Tuning a minibinder against a polyamine-modulated factor 1-binding protein 1-like sequence

The target is polyamine-modulated factor 1-binding protein 1-like, from Passeridae, possibly just one domain of it.

Target: MAENMKKIQEARDEVTSLSENITEEIDRIKEAQNHTAQKIKELAASIKKLEEDLKKLRQDAAKWKEESSNEISQQLEALLEETKRELQKMGEQQEMRKAMLEQLVTEITNKVNEQMSWLR

Starting binder: SKLEKISKLQDKSFELEDKIAAQIAEARKSSKAPNPDLKKVLDQLRELHKLFKELEEVLDAIGEVAAS

Predicted structure:
């Protein structure tokens, strides 16, 4: 009887320590998820500013060598448009990843709470 | 554990995010130079696109681990 109570308390202490470690890791992952979401927005804004700079550059280049400038300008525009679409897709997928991570966090939290409840 | 795998992938994504920000800054500097080299700017955009593809792969891997 006393040996079983000691084993139960040792298990409770271990689960409590694991719960604290998991909570800290979850908080880190949430902060990193938010950081990446914000960074994607910042990168999109920086790409928009780069687009403005390249538009001015294309105007200046067209002034001097129209045929050569047009080919390079078309390649620049194509790469920029593809990059903008990719950034928008990454932003949408980051929101989906946020939902998946929130579900994983809920599952882990429920499992830890269940383990702590069984030990009571 | 899944959480450890996700955290390591997030660290890798931070490296790529910073590298991309620096590459955008370099492309902007090249674009605003007094005698801009259009081929250099185009090469910088190609490298930038490559880095975005790498970041997309890392972020997709995070989603795959979370769903598994």
């Amino acid at each position: 009887m006393a040996e079983n109570m000691k084993k139960i308390q040792e298990a409770r202490d271990e689960v409590t320590s694991l719960s604290e470690n998991i909570t800290e890791e979850i908080d880190r992952i949430k902060e990193a998820q938010n950081h990446t979401a914000q960074k994607i927005k910042e990168l999109a804004a920086s790409i928009k500013k780069l687009e403005e700079d390249l538009k001015k550059l294309r105007q200046d280049a067209a002034k001097w060598k129209e045929e050569s400038s047009n080919e390079i300008s078309q390649q620049l525009e194509a790469l920029l448009e593809e990059t903008k679409r990719e950034l928008q897709k990454m932003g949408e997928q980051q929101e989906m990843r946020k939902a998946m991570l929130e579900q994983l966090v809920t599952e882990i939290t429920n499992k830890v709470n269940e383990q702590m409840s069984w030990l009571r | 554990s899944k959480l450890e795998k996700i955290s390591k992938l997030q660290d890798k994504s931070f490296e790529l995010e910073d590298k991309i920000a620096a590459q955008i800054a370099e492309a902007r500097k090249s674009s605003k130079a007094p005698n801009p080299d259009l081929k250099k700017v185009l090469d910088q955009l190609r490298e930038l696109h490559k880095l975005f593809k790498e970041l997309e792969e890392v972020l997709d891997a995070i989603g795959e681990v979370a769903a598994s």

Every structure and outcome here is computed by a prediction model, and none is measured in an assay.

What happens when the binder's first helix takes S7F and E17K? Predicted affinity falls sharply. Binder S7 only grazes the target, but E17 hydrogen bonds to target T36 and lies against K39. The variant cannot be placed reliably. Putting a lysine beside a lysine plausibly causes repulsion, though the bulky phenylalanine may also matter. The starting design remains the parent sequence.

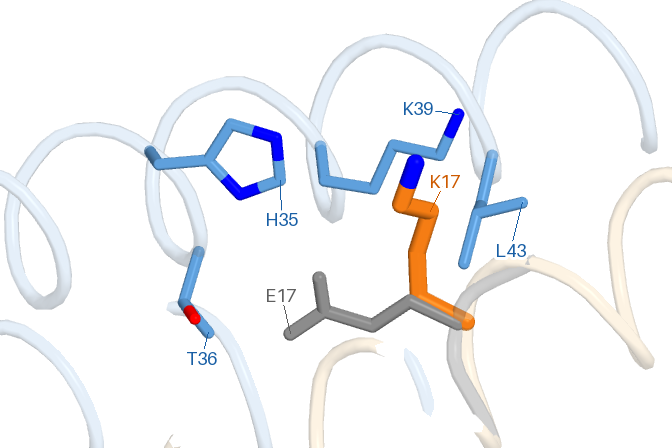
E17K overlaid on the parent's pose near target H35, T36, K39 and L43, with the old side chain gray, the new one orange and the target blue. Here and below, any dashes link polar atoms that lie close in one sampled model; only those that persist from model to model count as bonds in the text.

How does the binder fare with R28D, E56Y, L59M and A66P? Predicted affinity is much lower, and the pose is uncertain. Binder R28 and E56 originally form salt bridges with target D53 and K89, while L59 meets target T36 and R97, and A66 meets M100 and L101. The edits reverse one charge, remove another and put proline in a helix. Any could hurt, and all are dropped.

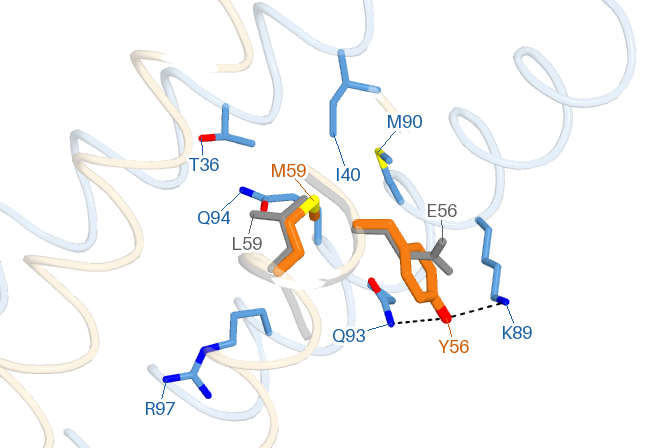
L59M and E56Y with target T36, K89, M90 and R97.

What about L3M in the first helix with L42K in the second? Predicted affinity falls. Methionine keeps the leucine's contacts with target E25, I29 and I108 and adds I22 and I26. Lysine stays on target L76 but leaves Q75, and binder R46 loses its hydrogen bond to Q75. A charge against a leucine may be the cost, though the edits are not separated. Neither is kept.

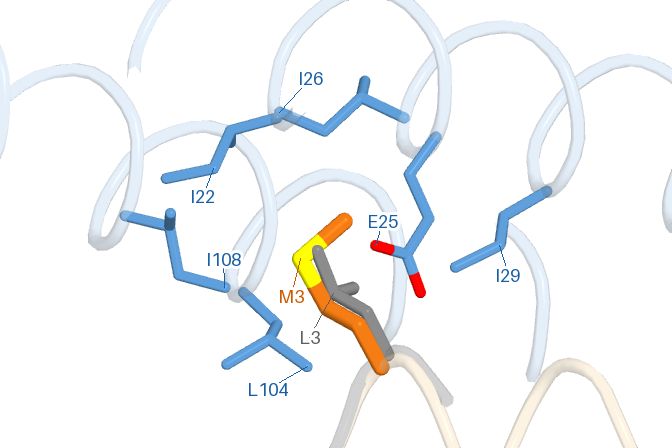
L3M among target I22, E25, I26, I29 and I108.

Suppose the only edit is E17D, which keeps the charge and removes one carbon? Predicted affinity drops steeply, and no dependable pose emerges. Charge alone is evidently not enough. The likely inference is that glutamate's length lets it hydrogen bond to target T36 while lying along K39, so it stays.

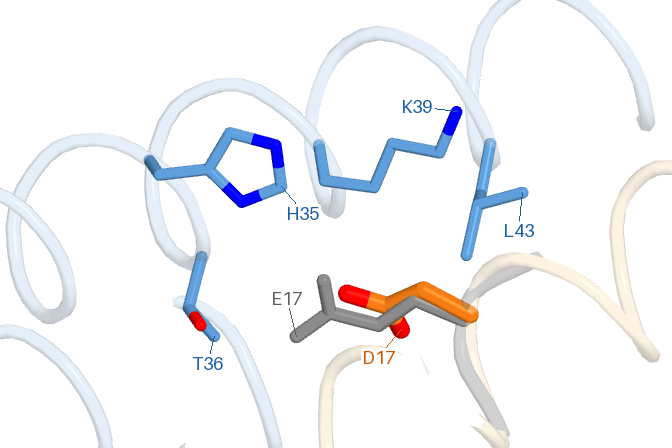
E17D overlaid on the parent's pose beside target T36 and K39.

And a larger residue there, E17Y? Predicted affinity is lower. The tyrosine touches target K39 and L43 but gives up the hydrogen bond to T36, and binder Q10 loses its bond to the backbone of target I29. A ring apparently cannot replace a well-placed carboxylate, and the parent sequence stands.

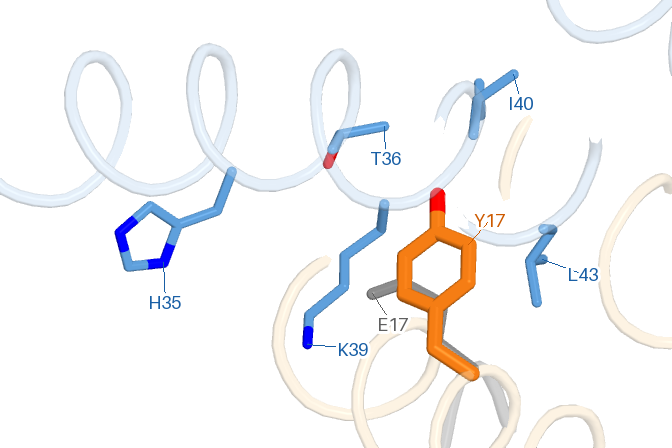
E17Y near target T36, K39 and L43.

What does L3N do, near the binder's N-terminus? It lowers predicted affinity. Leucine nestles against target I29 and I108, whereas the asparagine variant has no trustworthy placement. A polar amide probably suits those oily side chains poorly, so leucine is retained.

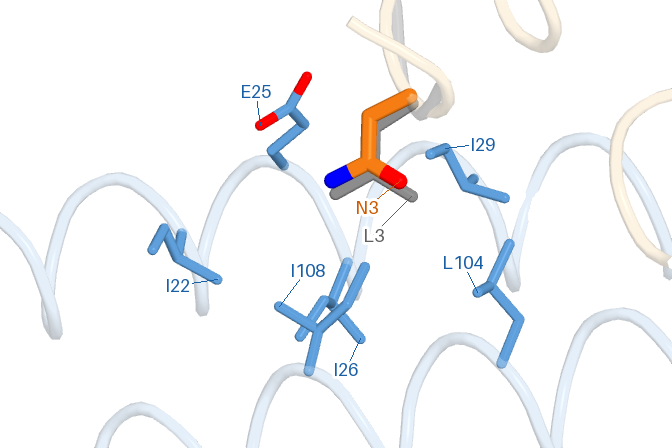
L3N with target E25, I29 and I108.

Now consider L38A, early in the second helix: which way does it go? Predicted affinity rises. Leucine contacts target L57 and I72, while alanine meets W64 instead. Binder L45 gains target L80, although binder K32 loses target D53 and binder H49 loses its hydrogen bond to target E86. The smaller side chain may let this end settle against the tryptophan. This variant becomes the parent sequence.

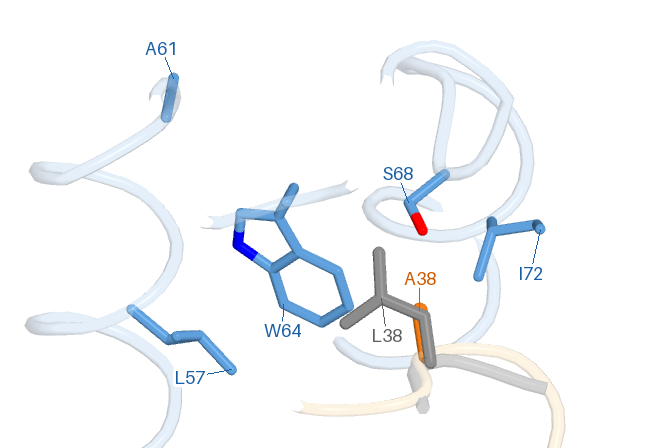
L38A with target L57, W64 and I72.

What follows from adding A27V and L48I? Predicted affinity is higher again. Valine, like alanine, rests on target L50, offering it more nonpolar surface. Binder L48 skims target I47, and its replacement has no consistent contact. Elsewhere, binder K32 forms a salt bridge with target D53, and binder F52 reaches target L43. Valine is the more obvious contributor, but the round cannot prove that. Both edits join the parent sequence.

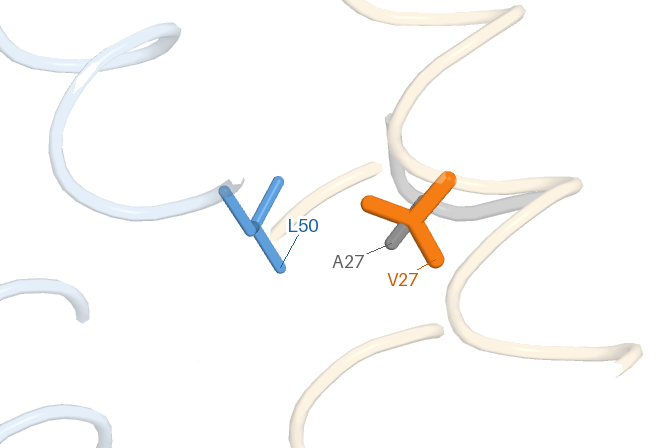
A27V beside target L50.

How does E17Y behave in this background, alongside the loop edit N35A? Predicted affinity falls a long way. Binder position 35 has no lasting target contact either way. Tyrosine now spreads across target T36, K39, I40 and L43, but again lacks glutamate's hydrogen bond. Broader contact does not seem to compensate, though the loop edit could contribute. Both are discarded.

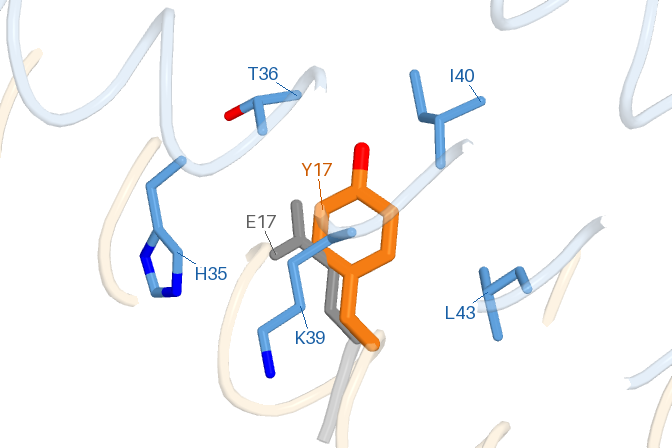
E17Y with target T36, K39, I40 and L43.

What comes of H49E and L59S, both in the second helix? The result is far lower predicted affinity, with the binder's position unresolved. Binder H49 lies against target L79 and hydrogen bonds to E86, so glutamate would bring like charges together. Binder L59 covers target T36 and M90, which the small, polar serine would do poorly. Either explanation could apply, and the parent sequence is unchanged.

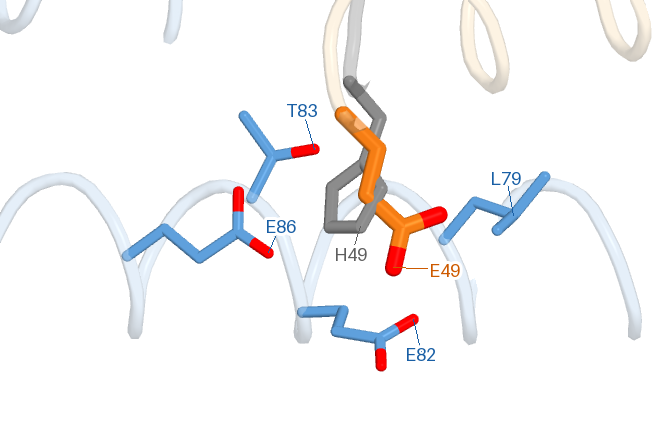
H49E near target L79, E82, T83 and E86.

What is the effect of I24V, a difference of one carbon in the first helix? Predicted affinity goes down. Isoleucine reaches target S46 and I47, but valine reaches only S46. Binder Q10 also loses a hydrogen bond to target Q33. The extra carbon probably supplies useful hydrophobic contact with I47, and isoleucine stays.

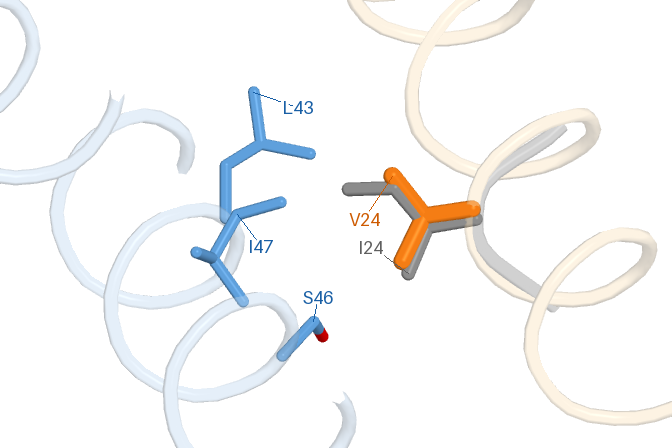
I24V with target L43, S46 and I47.

Where do K2W, Q10V, S13N and R28K, all in the first helix, take the design? Predicted affinity is much lower, and the model finds no reliable arrangement. Binder K2 and S13 are marginal contacts in the parent sequence. Binder Q10, however, hydrogen bonds to target Q33 and the I29 backbone, which valine's side chain cannot do. Lysine keeps the charge of R28 but may meet target D53 differently. The cause is not isolated, and nothing carries forward.

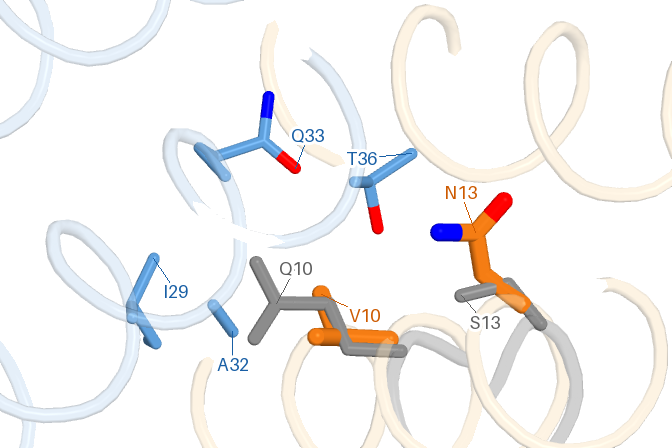
Q10V and S13N overlaid on the parent's pose near target I29, A32, Q33 and T36.

Next come I24Y, S31M, V41I and R46Y: what is their combined effect? Predicted affinity falls heavily. Binder Y24 hydrogen bonds to the backbone of target S46 and touches L50, but abandons I47. Binder M31 gains target D53 and L54, while I41 loses the valine's contact with L54. Binder Y46 loses arginine's hydrogen bond to target Q75. The larger side chains may displace their neighbors, since binder R28 also leaves target L50 and the K32 salt bridge disappears. The set is dropped.

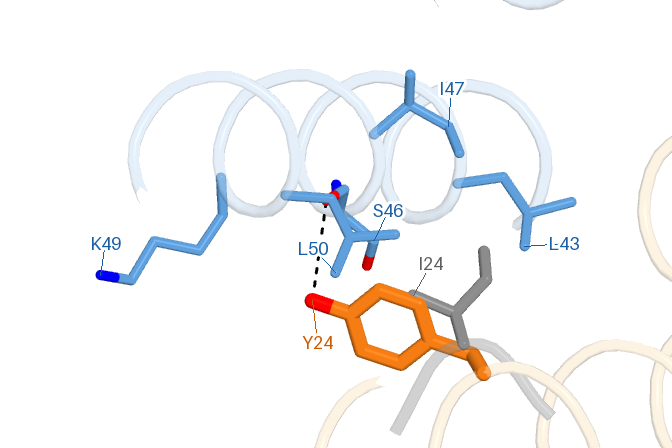
I24Y with target S46, I47 and L50.

What does L45M change, in the second helix? Predicted affinity is about the same. Leucine contacts target L79 and L80, and methionine contacts L76 and L80. This leucine-rich patch seems to accept either hydrophobic side chain. The parent sequence keeps leucine.

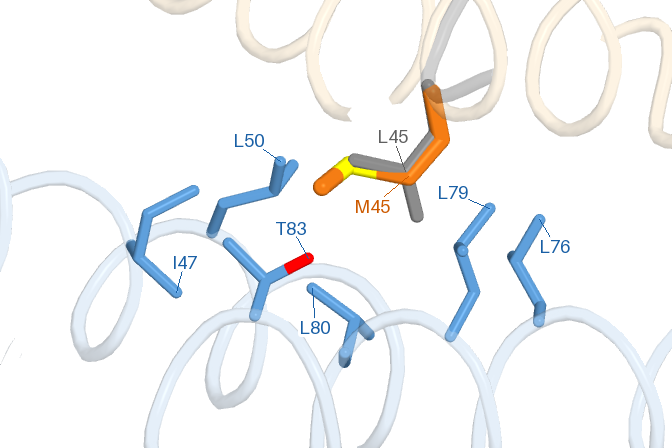
L45M among target L76, L79 and L80.

How about A21V with R46A? Predicted affinity is far lower. Binder position 21 only brushes target K39 and L43, before and after. Alanine at 46 loses the hydrogen bond to target Q75 and most of the contact with L79, and binder E17 loses close contact with target T36. Removing arginine is a plausible cause, although valine may share responsibility. Neither edit is adopted.

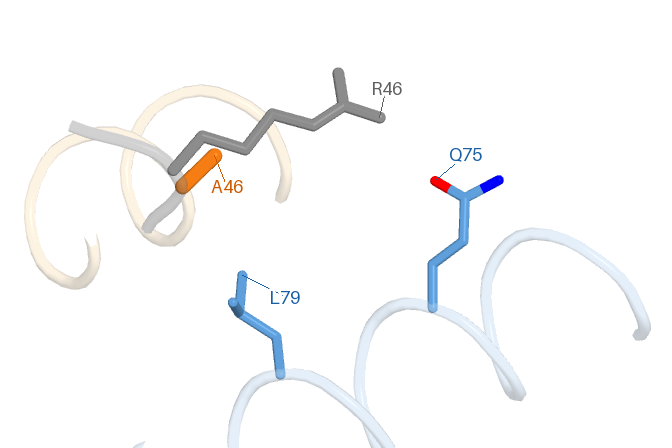
R46A beside target Q75 and L79.

And if the pair is K2G and R46W? Predicted affinity falls. Glycine removes a faint contact with target L104, and neighboring binder L3 shifts from target I108 to I26. Tryptophan preserves contact with target L79 but not the bond to Q75. Arginine may be useful because it does both jobs, though glycine could also loosen the helix end. The parent sequence stays as it is.

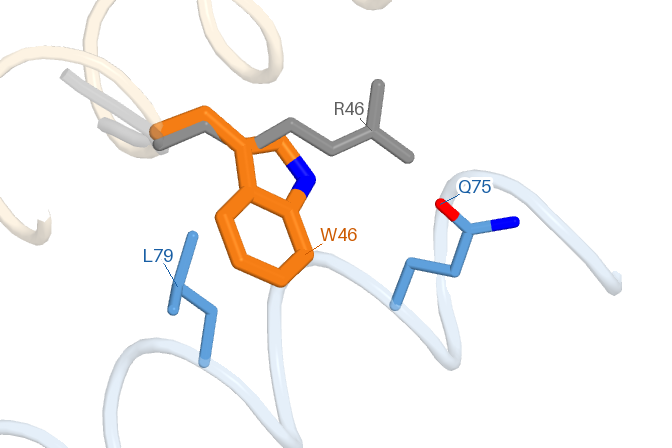
R46W beside target Q75 and L79.

What happens with K2Q, E4Q, E17R and R46N together? Predicted affinity drops sharply, leaving no credible pose. The edits alter binder E4, whose contact with target E25 is a backbone hydrogen bond, and replace the side chains that bond to target T36 and Q75. Arginine at 17 would also face the positive target K39. That fits earlier rounds without singling out an edit, and none is kept.

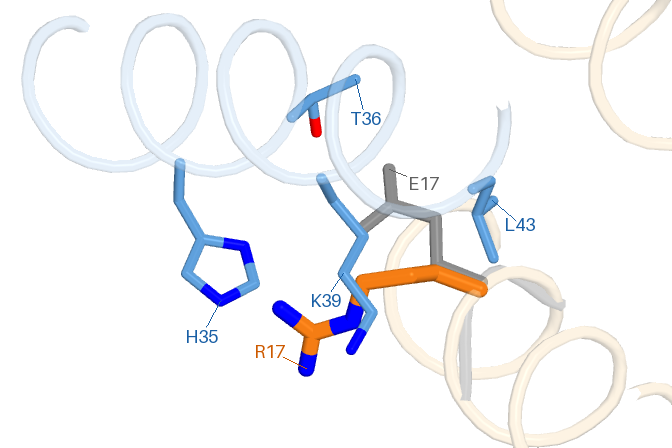
E17R overlaid on the parent's pose near target T36 and K39.

How do V41I, F52V, E56D and G63A work out in the second helix? Predicted affinity rises. Binder I41 holds target L54 and adds W64. Binder V52 keeps target L87 but relinquishes the phenylalanine's contacts with L43, I47 and T83. Binder D56 moves the salt bridge from target K89 to R97 and touches M90, while binder A63 sits more closely on target R97 and M100. Less bulk at 52 may let the helix seat differently, and alanine favors helices more than glycine does. No edit earns the credit alone, and all are kept.

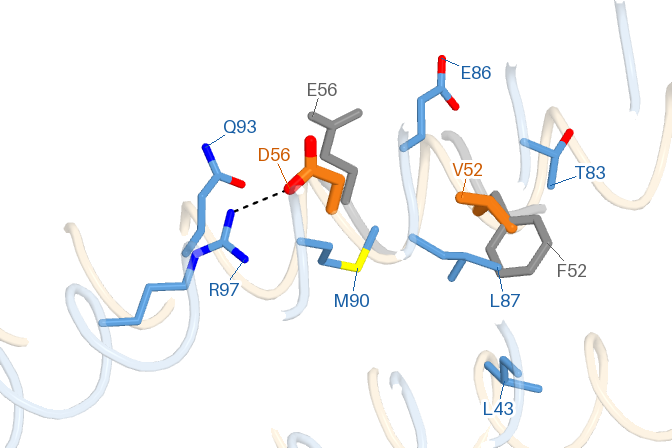
F52V and E56D with target L43, T83, L87, M90 and R97.

The best design therefore carries A27V, L38A, V41I, L48I, F52V, E56D and G63A. Its predicted affinity is far higher than the starting binder's, and its interface is modelled with confidence.

Final binder: SKLEKISKLQDKSFELEDKIAAQIAEVRKSSKAPNPDAKKILDQLREIHKLVKELDEVLDAIAEVAAS

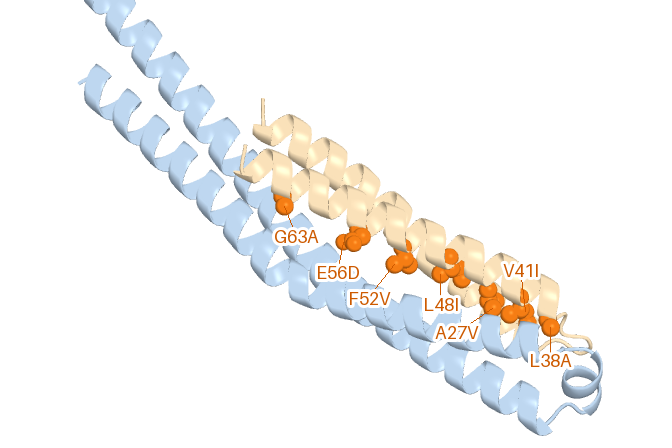
The whole final complex, with the target pale blue, the binder pale orange and side chains that differ from the start as orange spheres.

So what does this target want? The predictions favor two helices with hydrophobic side chains of well-matched size and precisely placed polar groups. On the binder's first helix, that means leucine at 3 against target I29 and I108, glutamate at 17 for T36 and K39, and isoleucine at 24 reaching I47, each supported by a single edit. Less directly, they favor glutamine at 10 by target I29, valine at 27 on L50 and arginine at 28 paired with D53.

On the second helix, the clearest preference is alanine at 38 beside target W64, while leucine or methionine serves at 45. Combined edits suggest isoleucine at 41, nonpolar residues at 42 and 59, arginine at 46 for target Q75 and histidine at 49 for E86. They also support valine at 52 on target L87, with aspartate at 56 and alanine at 63 around R97.

The predictions argue against replacing binder E17, making position 3 polar or shortening I24, and more tentatively against putting like charges face to face. They also warn against judging an edit by added contact, since several variants touch new target residues yet have lower predicted affinity.